# Fitting a helical minibinder to an Hpt domain

The target, an Hpt domain-containing protein from a Gemmatimonadales bacterium, poses a problem of mixed chemistry. Its largely helical site sets tryptophan, leucine and methionine among serines, asparagines and charged residues. A binder has to cover the greasy groups without leaving the polar ones cut off from water and short of partners.

Target sequence: MTEPESGGPLLDPAAFVRLREWGGDELLRKMIELFIQNTPARMDQIRTGVTDGDADAIERGAHSLKSSCGNLGAEQTRALAQRMETLGEESRLDEARALLPELDTTYDATLRAMIQARDRNVKEKTE

The starting binder, 68 residues long: SREALERSMGELKRLLQASIRRGENDSQTLFKIFERHMKRVQAGFTAEEREEIGAVLIEALKAAEALN

Modelled complex:
Amino acid sequence: MTEPESGGPLLDPAAFVRLREWGGDELLRKMIELFIQNTPARMDQIRTGVTDGDADAIERGAHSLKSSCGNLGAEQTRALAQRMETLGEESRLDEARALLPELDTTYDATLRAMIQARDRNVKEKTE
Amino acid sequence: SREALERSMGELKRLLQASIRRGENDSQTLFKIFERHMKRVQAGFTAEEREEIGAVLIEALKAAEALN
Repeated sequence: MTEPESGGPLLDPAAFVRLREWGGDELLRKMIELFIQNTPARMDQIRTGVTDGDADAIERGAHSLKSSCGNLGAEQTRALAQRMETLGEESRLDEARALLPELDTTYDATLRAMIQARDRNVKEKTE
Repeated sequence: SREALERSMGELKRLLQASIRRGENDSQTLFKIFERHMKRVQAGFTAEEREEIGAVLIEALKAAEALN
């Protein structure tokens, strides 16, 4: 019996396939670039919100991060961002603080995977 | 056709701009507008034409991010 894949693929390949079908490698590349460019600030907004006890900042940052993750199939980070958004919305600050390390670790891995995907798209385009 | 492509791009642009004006400008909301549009029209366009339509989304996402 295999263990449940709790750390499964960080990026759902079906999302990339759909983006390529709809707007080619160019759309996929630009969407990845926007993720890399924009999501660090959203993660910082969440971190600062946890530090400052600012539930609204947590909710807004988590909502934006969830949105970006959903577009690119980053399901693990999307699910954690959804949980963080709910905790911010309900002002459950201690639970948000407790969740932050897992979100932070998963987001960092997702960002690295996104950078790797950007680099692979550049190499595939040179063919 | 070029005329059909330009109509499609114009329609998508108007839908995305309307969403942004309403304050519904997060990237997933804009992407869902694009997704619904593409599900309706993609079979009528070449891969190259679909890339041009995709660029409309990218410009809207950049514009929405600049508002934050």

All structures here are computer models, and every effect on binding is a prediction drawn from them, not a measurement. Each variant is built on and compared with the baseline, the best design so far.

## 1. E65->D

Predicted affinity falls with E65->D. On the binder's third helix, E65 rests against target N38 and forms a salt bridge with target R42. Aspartate keeps the charge but is a methylene shorter, and apparently lacks the reach: it loses the bridge and only grazes N38.

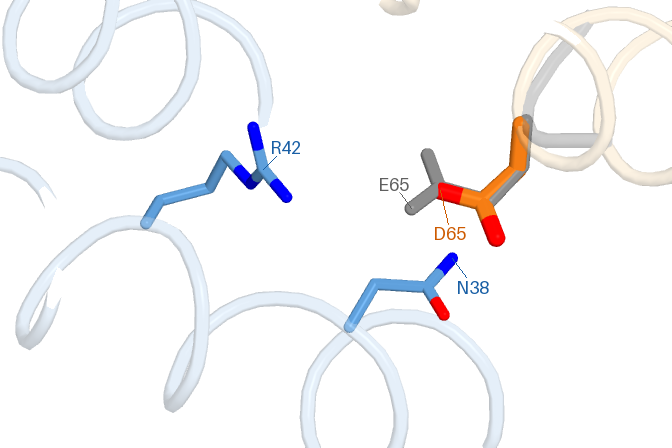
E65->D near target N38 and R42, with the old side chain gray, the new one orange and target residues blue. Here and below, any dashes link polar atoms that lie close in one sampled model; the discussion ignores those that don't recur across predictions.

## 2. I58->K

I58->K makes a far poorer predicted binder. I58, also on helix 3, lies against target L27, K30 and M31. With lysine there, the binder cannot be placed reliably, so its contacts are unknown. A positive charge probably sits badly among nonpolar side chains and beside another lysine.

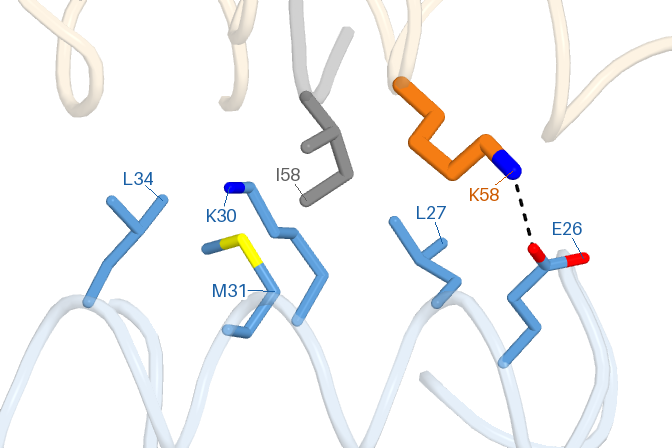
I58->K with target E26, L27, K30, M31 and L34.

## 3. Q28->N

Q28->N is predicted to stabilize the complex. On helix 2, Q28 touches target S67 and hydrogen-bonds to it through the binder's backbone. The shorter asparagine still touches S67, and hydrogen-bonds to target S68, N71 and the backbone of S64. Its amide seems better placed for this polar patch.

The binder also shifts. Its D26 and S27 give up hydrogen bonds to target S67 and N71 respectively, while its Q42 gains one to target W22. This variant becomes the baseline.

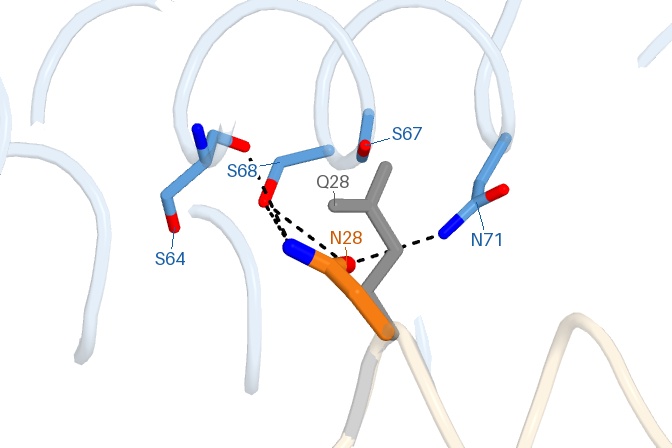
Q28->N with target S64, S67, S68 and N71, the old binder overlaid on the new pose.

## 4. L61->M

L61->M is predicted to be neutral. The helix 3 leucine contacts target K30 and L34; methionine keeps these and also reaches target M31. Either nonpolar side chain appears adequate, and L61 stays.

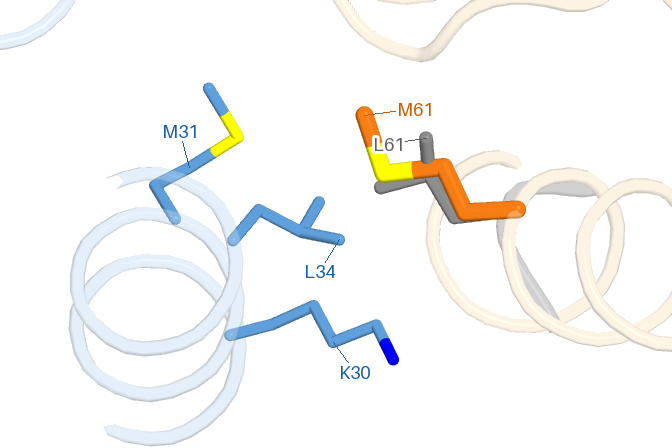
L61->M with target K30, M31 and L34.

## 5. N28->Q + G54->A + L57->F

Predicted affinity falls sharply with N28->Q + G54->A + L57->F. On helix 3, marginal contacts become firmer: A54 meets target L27, and F57 meets target L27 and M31. Glutamine at 28, however, loses the hydrogen bonds to target S64, S68 and N71. That loss is a plausible cause, though this variant cannot separate the mutations. None is kept.

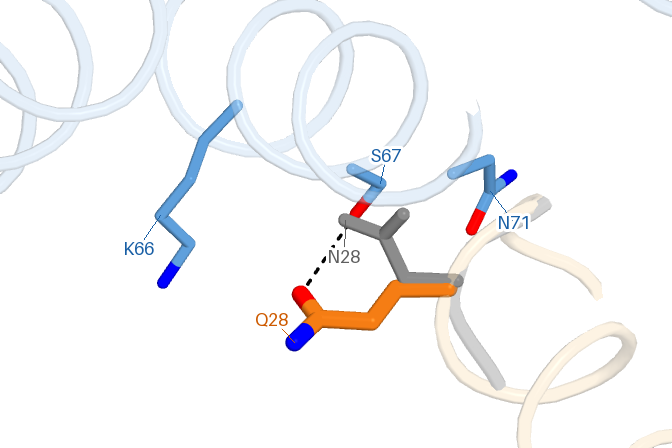
N28->Q with target K66, S67 and N71, the old binder overlaid on the new pose.

## 6. M38->Y

M38->Y is predicted to be strongly deleterious. Both side chains lean on target W22 from helix 2, but with tyrosine the binder moves. Its N28 loses hydrogen bonds to target S64 and S68, and its K39 leaves W22. The rigid ring may not fit where methionine does, and hydrogen bonds regained by binder D26 and S27 apparently cannot compensate.

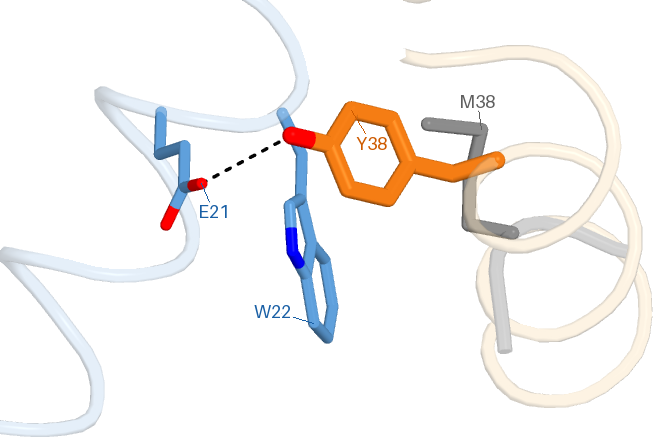
M38->Y with target E21 and W22.

## 7. F31->Y + M38->V + E51->Y

F31->Y + M38->V + E51->Y gives a much poorer predicted binder. On helix 2, Y31 retains target L19, M31 and N71 but loses W22. Binder V38 still touches W22, and Y51 on helix 3 still lies against target G23 and G24. These modest changes do not explain so large a drop.

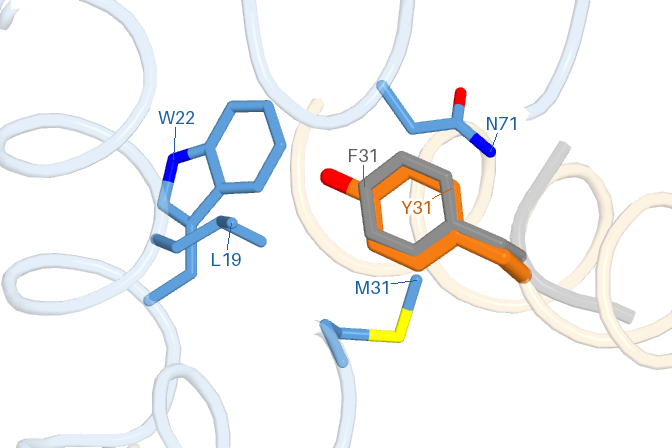
F31->Y with target L19, W22, M31 and N71.

## 8. Q42->L + R50->I + I58->F

Q42->L + R50->I + I58->F is predicted to destabilize the complex severely. Binder Q42 and R50 trade their hydrogen bonds, to target W22 and the E21 backbone respectively, for nonpolar contact. Position 58 moves from target E26 and L27 to K30 and L34. The whole binder shifts, and its N28 loses its hydrogen bonds. Added hydrophobicity seems a poor exchange for these polar links, although no single mutation can be blamed.

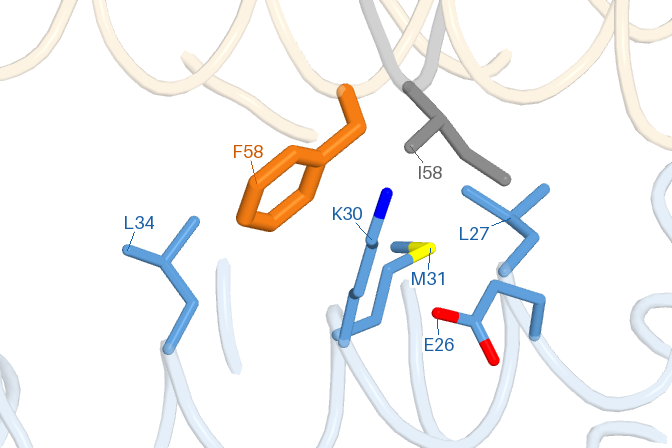
I58->F with target E26, L27, K30, M31 and L34.

## 9. E51->L

With E51->L, predicted affinity falls. The glutamate lies over the target's G23 and G24 loop, whereas leucine contacts target E26. The binder repositions, and its N28 again lets go of target S64 and S68, so part of the cost may arise away from the mutation.

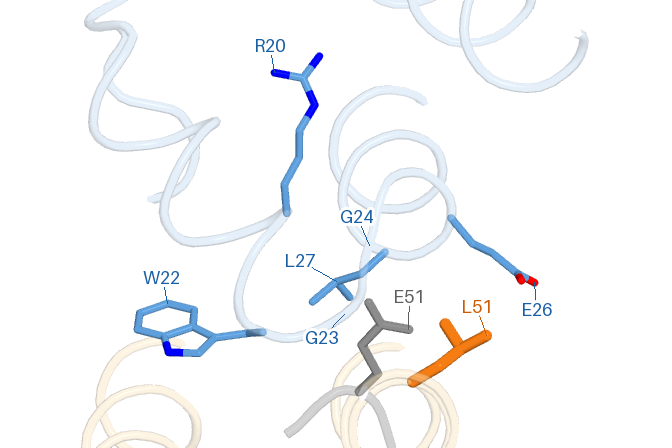
E51->L with target W22, G23, G24, E26 and L27.

## 10. N28->L + F31->S + I58->N

N28->L + F31->S + I58->N is predicted to be highly deleterious. No dependable binding geometry emerges. Leucine cannot make N28's side-chain hydrogen bonds, serine lacks the ring that covers target L19, W22 and M31, and asparagine is a polar replacement beside target L27. Any of these could contribute.

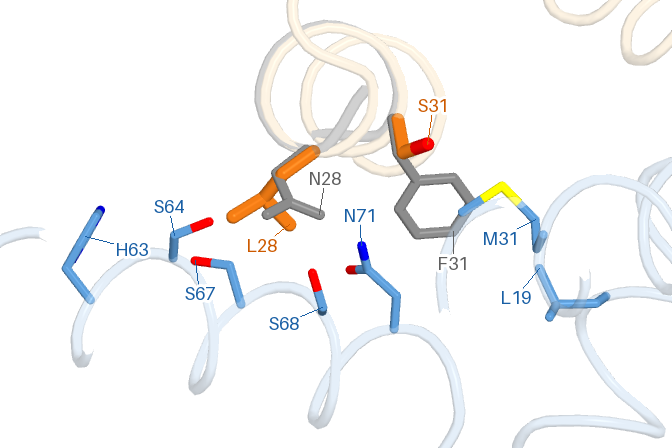
N28->L + F31->S overlaid on the earlier design's pose, with target L19, M31, S64, S67, S68 and N71.

## 11. G54->A + L57->F + A63->E

G54->A + L57->F + A63->E yields a better predicted binder and a new baseline. Where L57 only brushes target L27, phenylalanine settles against both L27 and M31. Binder A54 makes only glancing contact, position 63 has no steady partner before or after, and binder F31 loses touch with target W22.

Fuller hydrophobic coverage by F57 is the likeliest explanation, but it is not tested alone. Variant 5 also contains A54 and F57, which points to N28->Q as the liability there.

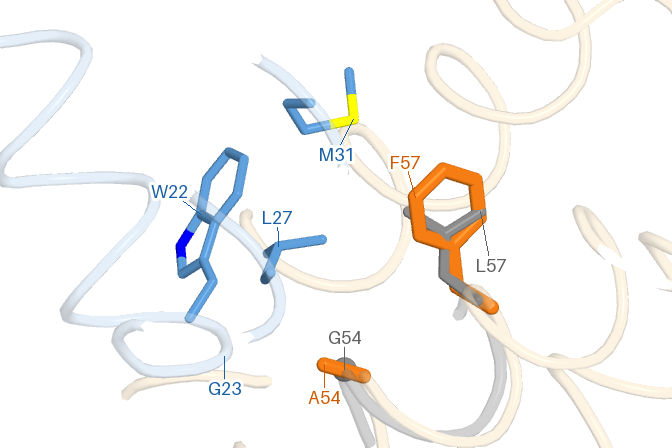
G54->A + L57->F with target W22, G23, L27 and M31.

## 12. Q42->E

Predicted affinity holds about level with Q42->E. On helix 2, both side chains touch target W22 and hydrogen-bond to it, presumably because either can offer an oxygen to the indole NH. The baseline keeps Q42.

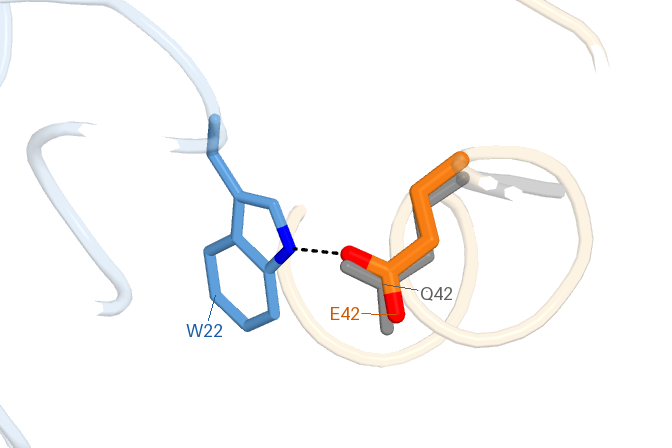
Q42->E with target W22.

## 13. E65->D

On this baseline, E65->D is predicted to be neutral. E65 now forms its salt bridge with target K30, and aspartate has no lasting contact. This bridge seems to matter less than the one to target R42 lost in variant 1, a reminder that a mutation's effect depends on its background. E65 stays.

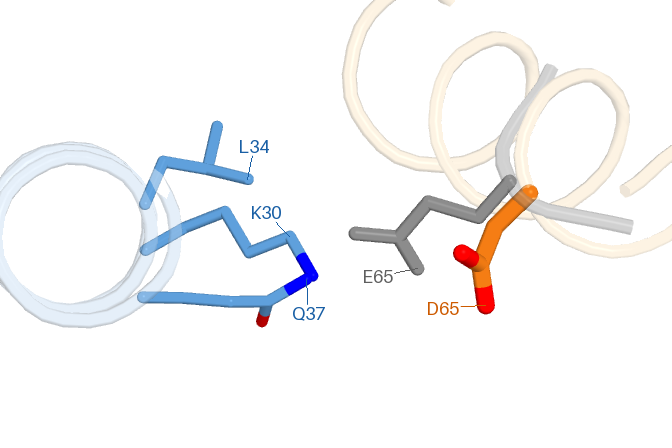
E65->D with target K30, L34 and Q37.

## 14. E51->Q

E51->Q leaves predicted affinity essentially unchanged and is not adopted. Glutamine stays against target G23, though it loses G24. Taken with variant 9, this suggests that polarity or shape counts for more here than charge.

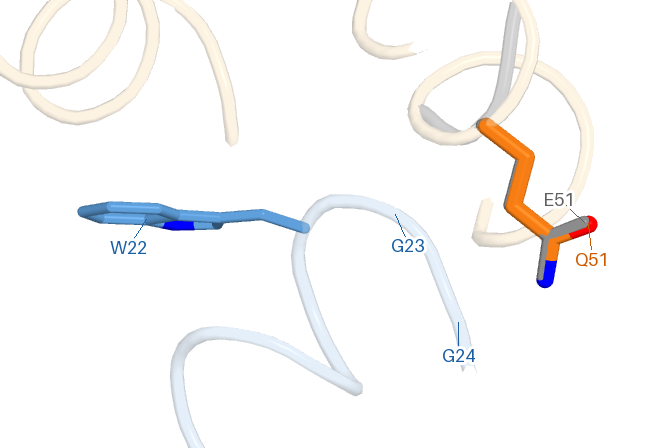
E51->Q with target W22, G23 and G24.

## 15. N28->Q + Q42->R + F57->L

N28->Q + Q42->R + F57->L produces a poorer predicted binder. Q28 falls back on target S67, R42 loses hold of target W22, and L57 only skims target L27. The binder shifts, and its R50 no longer bonds to the backbone of target E21. With polar and nonpolar contacts eroding together, the cost cannot be assigned to one mutation.

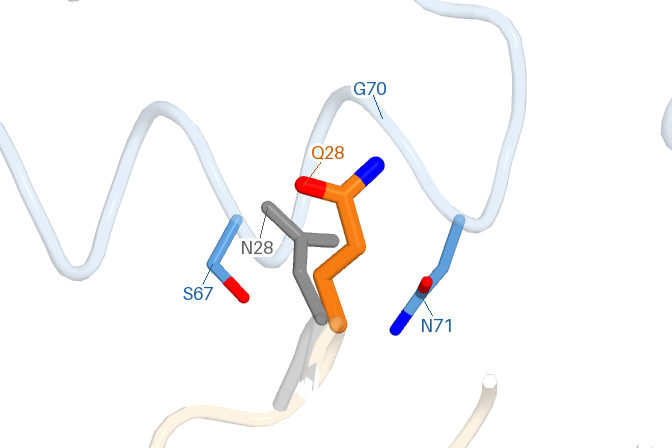
N28->Q with target S67, G70 and N71, the old binder overlaid on the new pose.

## 16. A54->V

A54->V is predicted to destabilize the complex greatly. Alanine sits just within reach of target W22, G23 and L27. Valine presses on G23 and L27, while binder E51 loses the glycine loop and binder I58 exchanges target E26 for K30. The branched side chain probably acts as a wedge in a narrow gap.

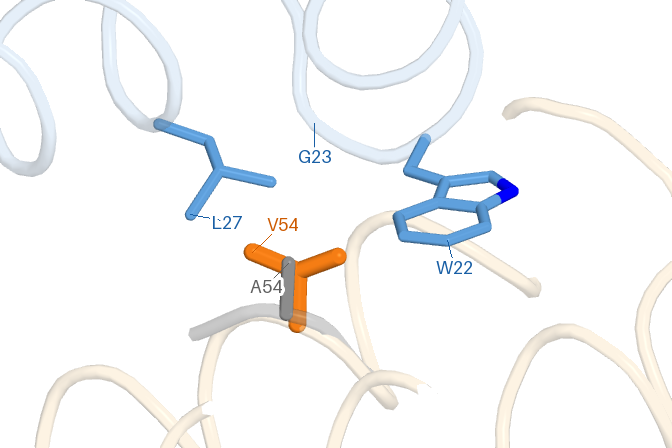
A54->V with target W22, G23 and L27.

## What this target wants from a binder

The best design is variant 11, a far better predicted binder than the start. It carries Q28->N + G54->A + L57->F + A63->E.

Final sequence: SREALERSMGELKRLLQASIRRGENDSNTLFKIFERHMKRVQAGFTAEEREEIAAVFIEALKEAEALN

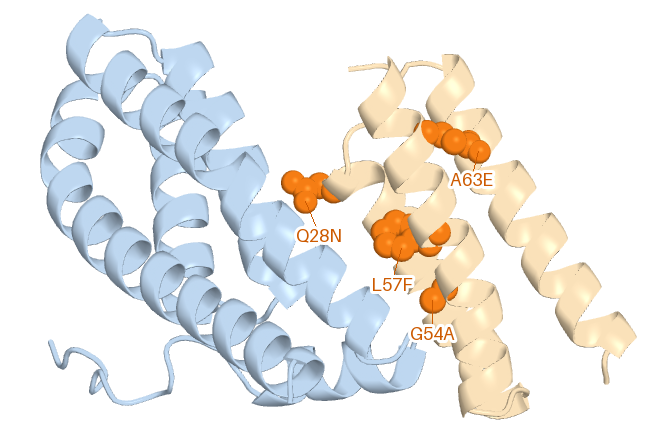
The final complex, with the target pale blue, the binder pale orange and side chains that differ from the start as orange spheres.

On binder helix 2, the predictions most clearly favor asparagine at 28, hydrogen-bonded to target S64, S68 and N71. Nearby, F31 covers target L19 and M31. Binder F34, E35, M38 and K39 gather around target W22, with glutamine or glutamate at 42 supplying a hydrogen bond.

On helix 3, they favor nonpolar side chains facing target L27, M31 and L34: phenylalanine at 57, isoleucine at 58, and leucine or methionine at 61. Toward the target's glycine loop, they favor a small residue at 54 and glutamate or glutamine at 51, with R50 reaching the backbone of target E21.

The predictions argue against lysine at 58, tyrosine at 38, valine at 54 and leucine at 51. They also warn against extra bulk or hydrophobicity that moves the binder and pulls N28 from its polar partners.